# Reshaping an antibody Fv against a YlbF family regulator

The target, a YlbF family regulator or one domain of it: MLYTEEIFECIEGAEHINMMLKHSSAYHEYRDSYIEIEQNKEVQQLKRDFLKIKIQYEEVQRFGRYHPDYTKIMMETRKRKKAYDMHPLVVLFKQKETQLQQLLDEIITIVAHAISNEAKVERGNPFFVDHVCSSGCGCS

The starting Fv: VH: EVKLEESGGGLVQPGGSMKLSCAASGFTFSEVFMDWVRQSPEKGLEWVAEILNKKNNYAIHYAESVKGRFTVSRDDSKSSVYLQMNSLRAEDTGIYYCSGGLLAYWGQGTLVTVSA VL: QVVLTQSPGIMSASPGEKVTITCSASSSVTRMYWFQQKPGTSPKLWIYSTSALVSGVPARFRGSGSGTSYSLTISRMEAEDAATYYCQQKSRGIVTFGGGTKLEIK

Computed backbone of the complex, before any changes:
Amino acid sequence: MLYTEEIFECIEGAEHINMMLKHSSAYHEYRDSYIEIEQNKEVQQLKRDFLKIKIQYEEVQRFGRYHPDYTKIMMETRKRKKAYDMHPLVVLFKQKETQLQQLLDEIITIVAHAISNEAKVERGNPFFVDHVCSSGCGCS
Amino acid sequence: EVKLEESGGGLVQPGGSMKLSCAASGFTFSEVFMDWVRQSPEKGLEWVAEILNKKNNYAIHYAESVKGRFTVSRDDSKSSVYLQMNSLRAEDTGIYYCSGGLLAYWGQGTLVTVSA
Amino acid sequence: QVVLTQSPGIMSASPGEKVTITCSASSSVTRMYWFQQKPGTSPKLWIYSTSALVSGVPARFRGSGSGTSYSLTISRMEAEDAATYYCQQKSRGIVTFGGGTKLEIK
């Protein structure tokens, strides 16, 4: 890897964005909701119950419908997953996780568009020739 | 059954020091965040300090009113949390509660009186 | 830090009456917690994460709100509901409480 001044500046820029993200309200709301789940006895019990059946679920998937307990384990897995997913703290966490993911996606999109625009300006550069499919550049 | 029991309260002169203890049982102490909260007629409920678990590097937060004077600590092997209070003032008077699990569990409290 | 202002400071309600206690935050918070305290006892977590009732809390209690405005509602006051109620928030590791609302039975 060539260590040019431009490469070091890009790395420092990415580290700076990460620091700004960790100070954002989106990050703190995500972090706080995660901590609340971690500290809640009821949610932790629901999580343990789901993880126990998940082991049996993975065994059922290997055998498929011929497993003696196929229907029972599939239905119990769905029941326990729903019980966990519908807990108010888990609902809140998924909302904050989605909010943070949307912010991250916006940042990635900005970077991708800047790169694509530079590639178009430097048309004829072999390194950027035939950029056909990248996130956010006409392939979706 | 979750139990939290505070001890170490009493009468102390302004500028003095006191150490509170809280013994816990009925839950996995090493995984639970622990807090100190105090109560007085003048100020109502006032959060004092928090100490997180090992997974979160035992991070500590203090209320501004006690920062630099109070030190929270925990001993997971004894299922206990402590509050060292130094340079005590009259406004530190109140009932001190040990609490855990983001204030889901509470002890009965121990009275601290700072009086000249 | 976030200042929580409860209203009213003291109120009375007759049995069966609807009760609403409000909690106003000086800046936006993502969730609110409510505590019930009776004389001579420690506070009890009553409502967590704005609207979730602690196990054993009667269904007549409801928590609601967002941003800077939150409330605790009792649909039909009962004598056992007479207590002091506190709102609480946690933001960036710092916890603050409201001043409390003393709810009395008429």
């Amino acid at each position: 890897m060539l260590y040019t001044e431009e490469i070091f500046e890009c790395i420092e820029g990415a580290e700076h964005i990460n620091m700004m993200l960790k100070h954002s309200s989106a990050y703190h709301e995500y972090r706080d909701s995660y901590i609340e789940i971690e500290q809640n006895k009821e949610v932790q019990q629901l999580k343990r119950d789901f993880l126990k059946i998940k082991i049996q679920y993975e065994e059922v998937q290997r055998f498929g419908r011929y497993h003696p307990d196929y229907t029972k384990i599939m239905m119990e897995t769905r029941k326990r997953k729903k019980a966990y997913d519908m807990h108010p703290l888990v609902v809140l966490f998924k909302q904050k996780e989605t909010q943070l993911q949307q912010l991250l996606d916006e940042i990635i999109t900005i970077v991708a568009h800047a790169i694509s625009n530079e590639a178009k300006v430097e048309r004829g550069n072999p390194f950027f020739v035939d950029h056909v499919c990248s996130s956010g550049c006409g392939c979706s | 059954e979750v139990k939290l029991e505070e001890s170490g309260g009493g009468l102390v002169q302004p500028g003095g020091s006191m150490k509170l203890s809280c013994a816990a049982s009925g839950f996995t102490f090493s995984e639970v965040f622990m807090d100190w909260v105090r109560q007085s007629p003048e100020k109502g409920l006032e959060w004092v300090a928090e100490i997180l678990n090992k997974k979160n590097n035992y991070a500590i937060h203090y209320a501004e009113s006690v920062k630099g004077r109070f030190t929270v600590s925990r001993d997971d092997s004894k299922s206990s949390v402590y509050l060292q209070m130094n340079s005590l003032r009259a406004e530190d008077t109140g009932i001190y509660y040990c609490s855990g699990g983001l204030l889901a569990y509470w002890g009965q409290g121990t009275l601290v009186t700072v009086s000249a | 830090q976030v200042v929580l202002t409860q209203s009213p400071g003291i109120m009375s309600a007759s049995p069966g009456e609807k009760v609403t206690i409000t909690c106003s935050a000086s800046s936006s918070v993502t969730r609110m917690y409510w505590f019930q305290q009776k004389p001579g006892t420690s506070p009890k977590l009553w409502i967590y994460s704005t609207s979730a009732l602690v196990s054993g809390v009667p269904a007549r209690f409801r928590g609601s709100g967002s941003g800077t405005s939150y409330s605790l509602t009792i649909s039909r006051m009962e004598a056992e509901d007479a207590a002091t109620y506190y709102c609480q928030q946690k933001s960036r590791g710092i916890v603050t409480f409201g001043g409390g609302t003393k709810l009395e039975i008429k």

The site was largely helical. Target residues H28 to Q39 offered several acidic side chains and the hydrophobic I35, with a second patch around P88 and L89. Binder residues are marked VH or VL, and numbering is sequential along each chain. All structures and outcomes here were computed, not measured.

## VH L102E and VL R31L

VH L102, in CDR-H3, packed against target I35, E36 and Q39, while VL R31, in CDR-L1, formed a salt bridge with E36. Replacing them was predicted to impair binding severely. No reliable pose emerged. Adding an acid near E36 while removing its positive partner probably created repulsion.

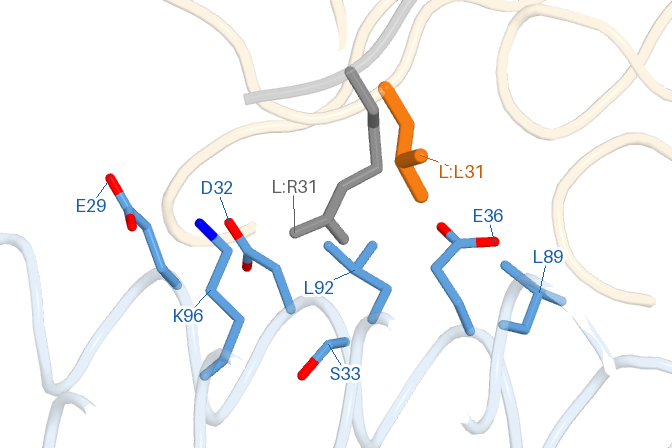
VL R31L near target E36 and L92, with the old side chain gray, the new one orange and target residues blue. The close-ups each come from a single predicted structure, whose polar contacts are dashed; the text follows the consensus of the predictions, so the two can differ.

## VL R31N and VL Y48F

This candidate replaced the same arginine and VL Y48, a framework residue that hydrogen-bonded to target H87 and rested against H87 and L89. Binding was predicted to suffer, and the pose was uncertain. Losing either the charge or the hydroxyl could have been responsible.

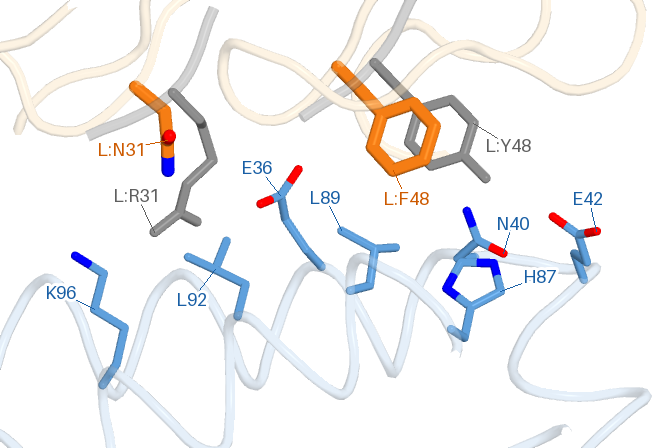
VL R31N and VL Y48F with target E36, H87 and L89.

## VH N53M and VL Y33I

VH N53 only grazed target Q39, whereas VL Y33 lay against E36 and hydrogen-bonded to it. The changes were predicted to impair binding greatly. Without a dependable pose the cause stayed unclear, though both put hydrophobic groups beside polar ones.

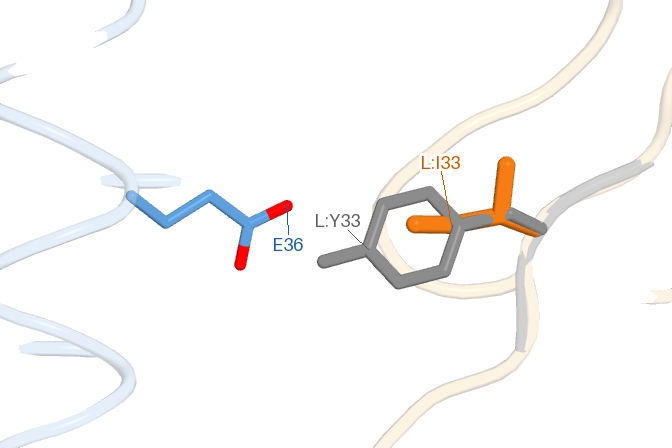
VL Y33I beside target E36, overlaid on the earlier pose.

## VH F33N and VH G101D

VH F33, in CDR-H1, contacted target I35 and Q39 and made a backbone hydrogen bond to Q39, which VH G101 scarcely reached. A large loss of binding was predicted. The complex could not be modelled confidently, but aspartate may have crowded the loop or been repelled by the acidic helix.

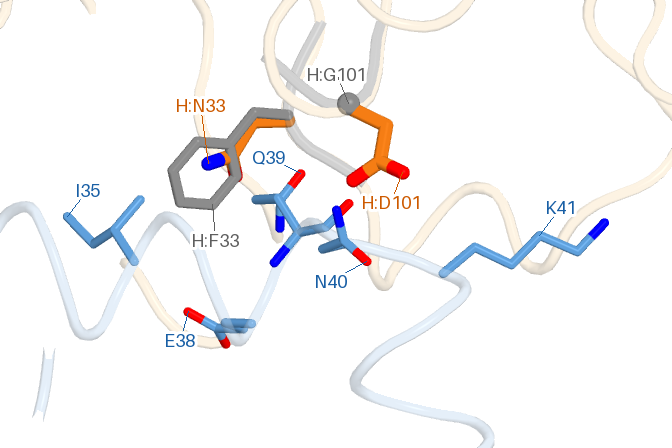
VH F33N and VH G101D near target I35 and Q39, overlaid on the earlier pose.

## VL R31W and VL Y33L

Both original residues engaged target E36, one through a salt bridge and one through a hydrogen bond. Their replacement was predicted to impair binding sharply. No convincing pose resulted, perhaps because neither new side chain could balance the carboxylate's charge.

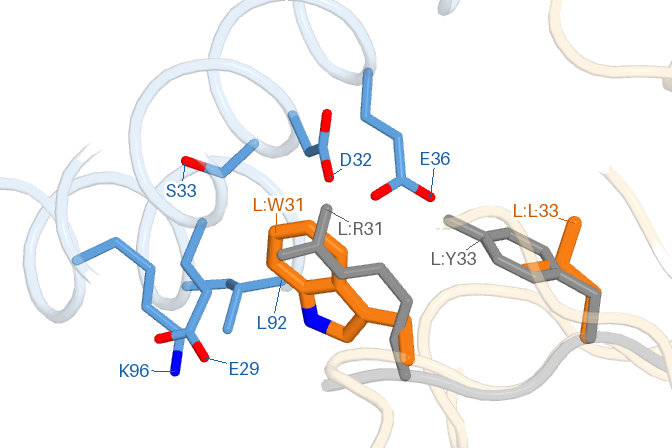
VL R31W and VL Y33L around target E36, overlaid on the earlier pose.

## VH E31T and VL R92W

VH E31 made a backbone hydrogen bond to target Q39, and VL R92, in CDR-L3, both hydrogen-bonded to and lay against H28. Predicted binding was essentially unchanged, so the starting Fv remained the current lead. Threonine kept the backbone bond, which needs no particular side chain. Tryptophan packed against target H23 and H28, possibly offsetting the lost hydrogen bond.

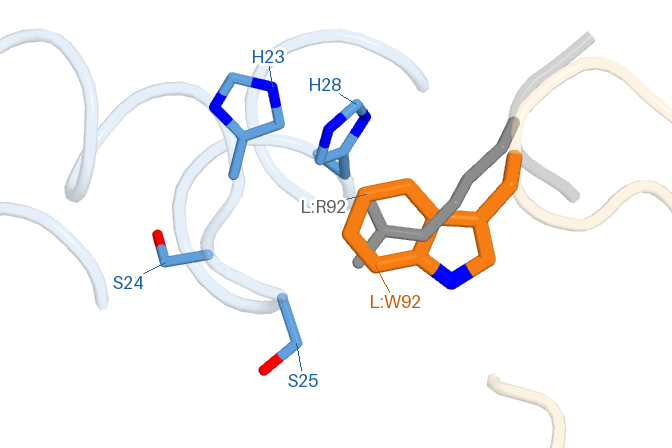
VL R92W with target H23 and H28.

## VH Y105E, VL T30K and VL R31Y

VH Y105 brushed target K41, VL T30 rested on E29, and VL R31 paired with E36. Together the changes were predicted to impair binding heavily, leaving no trustworthy pose. The new charges looked complementary to K41 and E29, but may not have compensated for losing the arginine.

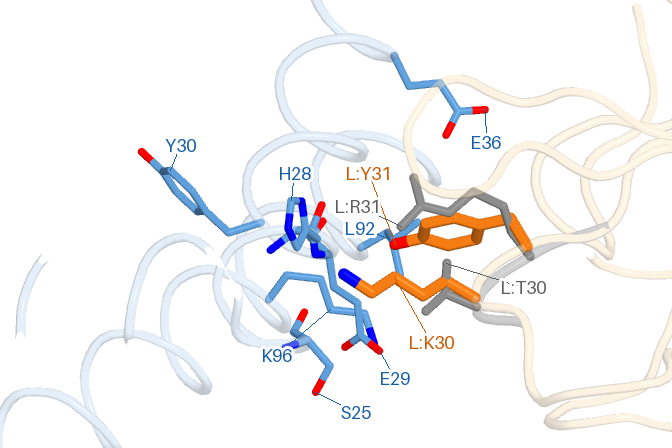
VL T30K and VL R31Y near target E29 and E36, overlaid on the earlier pose.

## VH L102N and VL Y33K

The leucine covered target I35, E36 and Q39, and the tyrosine hydrogen-bonded to E36. For this candidate, predicted binding fell steeply and the pose was unresolved. Lysine could in principle pair with E36, but asparagine probably suited the leucine's nonpolar packing role poorly.

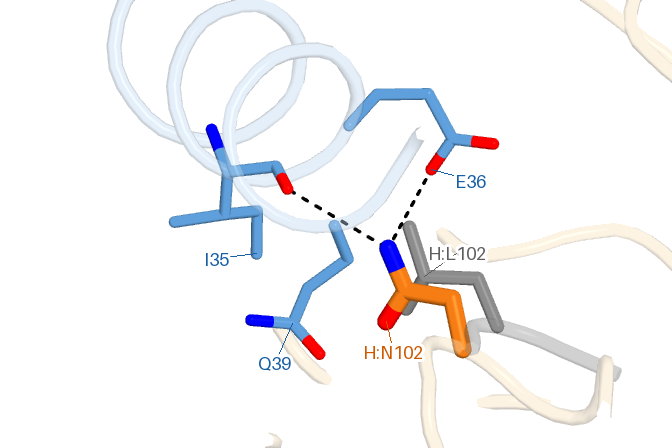
VH L102N with target I35, E36 and Q39.

## VH L102Q, VH Y105N and VL R92K

These changes replaced the leucine over target I35, the tyrosine near K41 and the arginine bonded to H28. They were predicted to impair binding profoundly, with no credible pose. Polar residues at VH 102 had consistently accompanied losses, suggesting a need for hydrocarbon there, although none was tested alone.

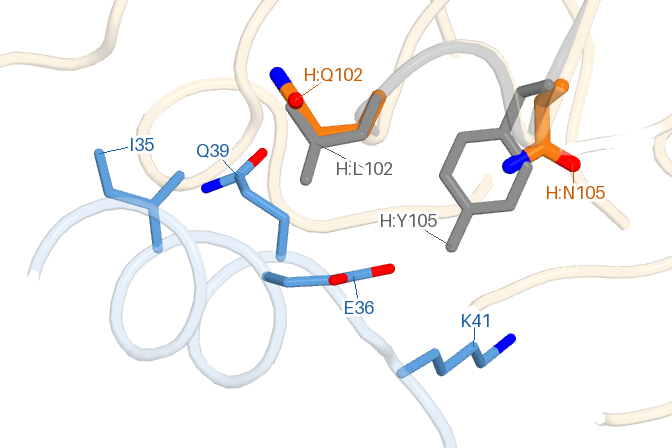
VH L102Q and VH Y105N near target I35, Q39 and K41, overlaid on the earlier pose.

## VH F33V, VH L102V and VL S49P

VH F33 and VH L102 both contacted target I35 and Q39, while VL S49, in CDR-L2, lightly touched E36, L89 and L92. The combination was predicted to improve binding and became the current lead.

Both valines gave up I35 but kept Q39, and VL P49 settled against target L89. In CDR-H2, VH L52 now covered I35, and VH N53 and VH N56 hydrogen-bonded to E38, although VL T30 lost its packing against E29. Smaller nonpolar side chains may have let the helix seat differently.

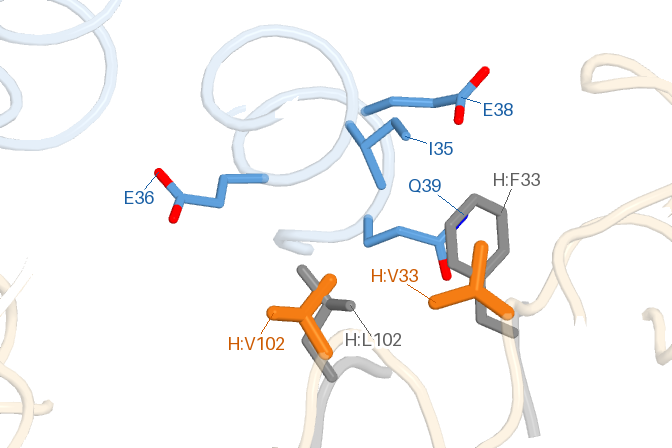
VH F33V and VH L102V with target I35, E36 and Q39.

## VH F27T and VL S55L

VH F27 had no persistent target contact, and VL S55 just reached target E42. The changes left predicted binding about level and were not retained. VL L55 made a backbone hydrogen bond to E42 and VH V33 reached I35, but VH N53 lost its bond to E38. These shifts may have cancelled out.

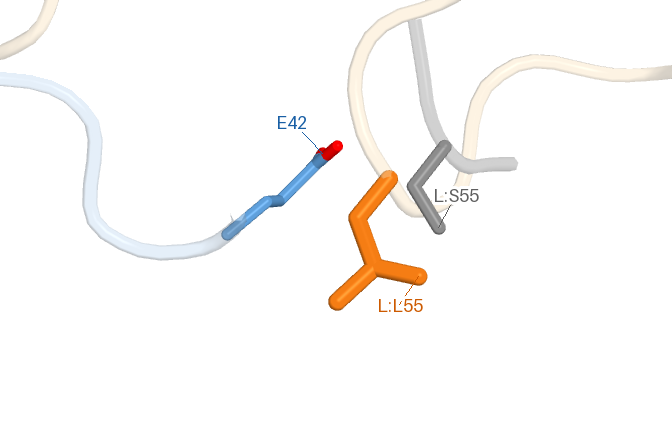
VL S55L beside target E42.

## VH L52Y and VL R31Y

In the current lead, VH L52 packed against target I35. VL R31 formed salt bridges with E29 and E36, alongside hydrogen bonds and packing along that helix. The tyrosine pair was predicted to impair binding and was discarded.

VH Y52 kept I35, and VL Y31 contacted target D32, S33, E36, L89 and L92, but the salt bridges vanished. Packing apparently could not replace charge pairing here.

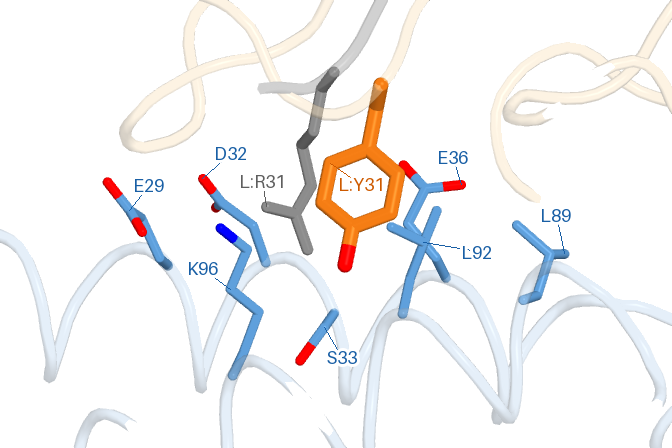
VL R31Y among target E29, D32, S33 and E36.

## VH N56H and VL Y33T

VH N56 hydrogen-bonded to target E38, and VL Y33 to E36. Changing both was predicted to improve binding, and this candidate became the current lead.

Histidine kept the E38 bond and added packing against target Y34 and I35, as suits a polar ring. Threonine made no lasting contact, but VL Y48 now hydrogen-bonded to E36, perhaps using the vacated space. VL Y33 was therefore dispensable in this setting, and its loss alone need not explain the earlier setbacks.

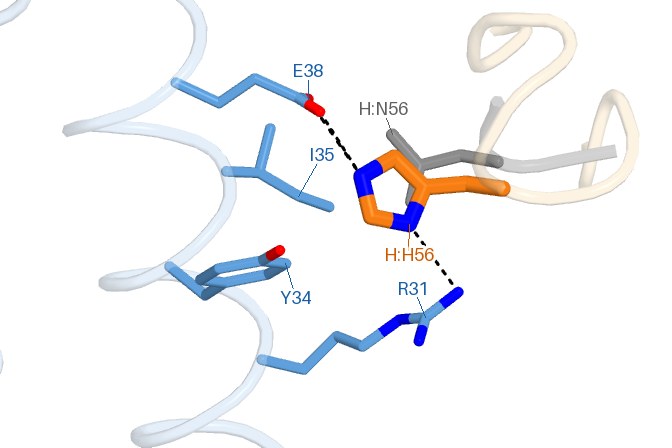
VH N56H with target Y34, I35 and E38.

## VL T30W and VL R92D

VL T30 now hydrogen-bonded to target E29 and contacted E29 and K96. VL R92 bonded to the H23 backbone and rested on H28. Predicted binding improved, and both changes entered the current lead.

Tryptophan spread across target E29, D32, S33, L92 and K96, while aspartate hydrogen-bonded to S25 and stayed against H28. VL R31 lost its salt bridge to E29. The broad indole ring plausibly helped by spanning both target patches, though its contribution was not isolated.

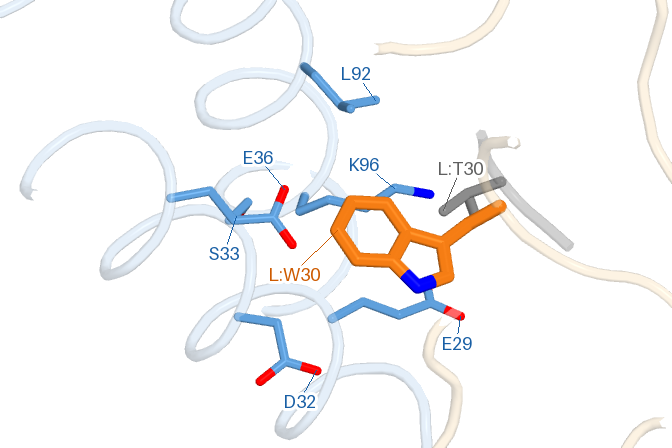
VL T30W with target E29, D32, S33, L92 and K96.

## VH V102L, VL W30T and VL D92R

This candidate restored three starting residues. VH V102 had contacted target E36 and Q39, VL W30 had spanned both patches, and VL D92 had bonded to S25. The reversions were predicted to impair binding and were dropped.

Leucine regained I35 and arginine hydrogen-bonded to H23, S25 and H28, but threonine touched only K96. VL K90 also lost its salt bridge to target D32. These losses probably outweighed the recovered contacts.

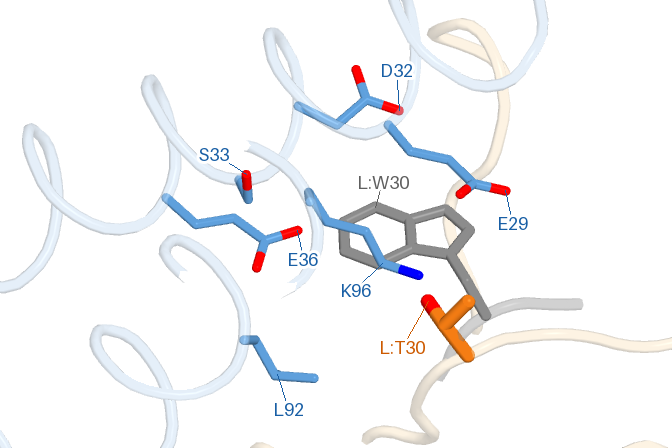
VL W30T near target E29, L92 and K96.

## The resulting Fv

The best design carried VH F33V, N56H and L102V with VL T30W, Y33T, S49P and R92D. It was predicted to bind far better than the starting Fv, with a confidently modelled interface.

Its sequence: VH: EVKLEESGGGLVQPGGSMKLSCAASGFTFSEVVMDWVRQSPEKGLEWVAEILNKKHNYAIHYAESVKGRFTVSRDDSKSSVYLQMNSLRAEDTGIYYCSGGVLAYWGQGTLVTVSA VL: QVVLTQSPGIMSASPGEKVTITCSASSSVWRMTWFQQKPGTSPKLWIYPTSALVSGVPARFRGSGSGTSYSLTISRMEAEDAATYYCQQKSDGIVTFGGGTKLEIK

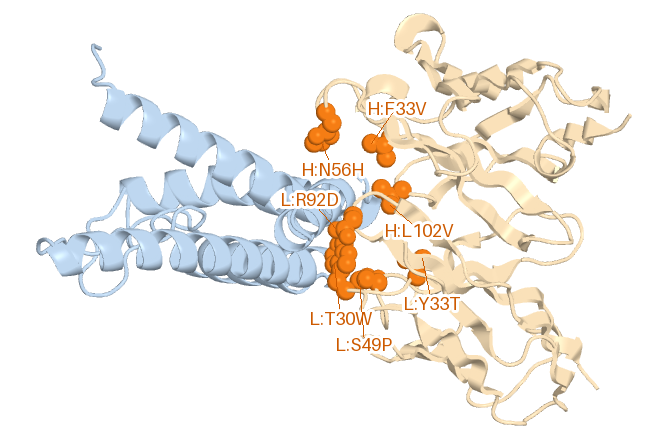
The final complex, target pale blue and binder pale orange, with changed side chains as orange spheres.

## What this target wants from a binder

The predictions favored positive charges facing the acidic helix, with VL R31 at target E36, VL K90 at D32 and VH K55 at E38. Rings that could both pack and hydrogen-bond, VL Y48 and VH H56, reinforced E36 and E38.

Around these, the models preferred valines at VH 33 and VH 102 against target Q39, a broad aromatic at VL 30, and proline at VL 49 against target P88, L89 and L92. VL 33 tolerated a small threonine. VL 92 accepted varied side chains against target H28, with aspartate also reaching S25.

The predictions argued against replacing VL R31, making VH 102 polar, or putting an acid at VH 101. Because changes always came in groups, these preferences remain inferences, best supported where a pattern recurred.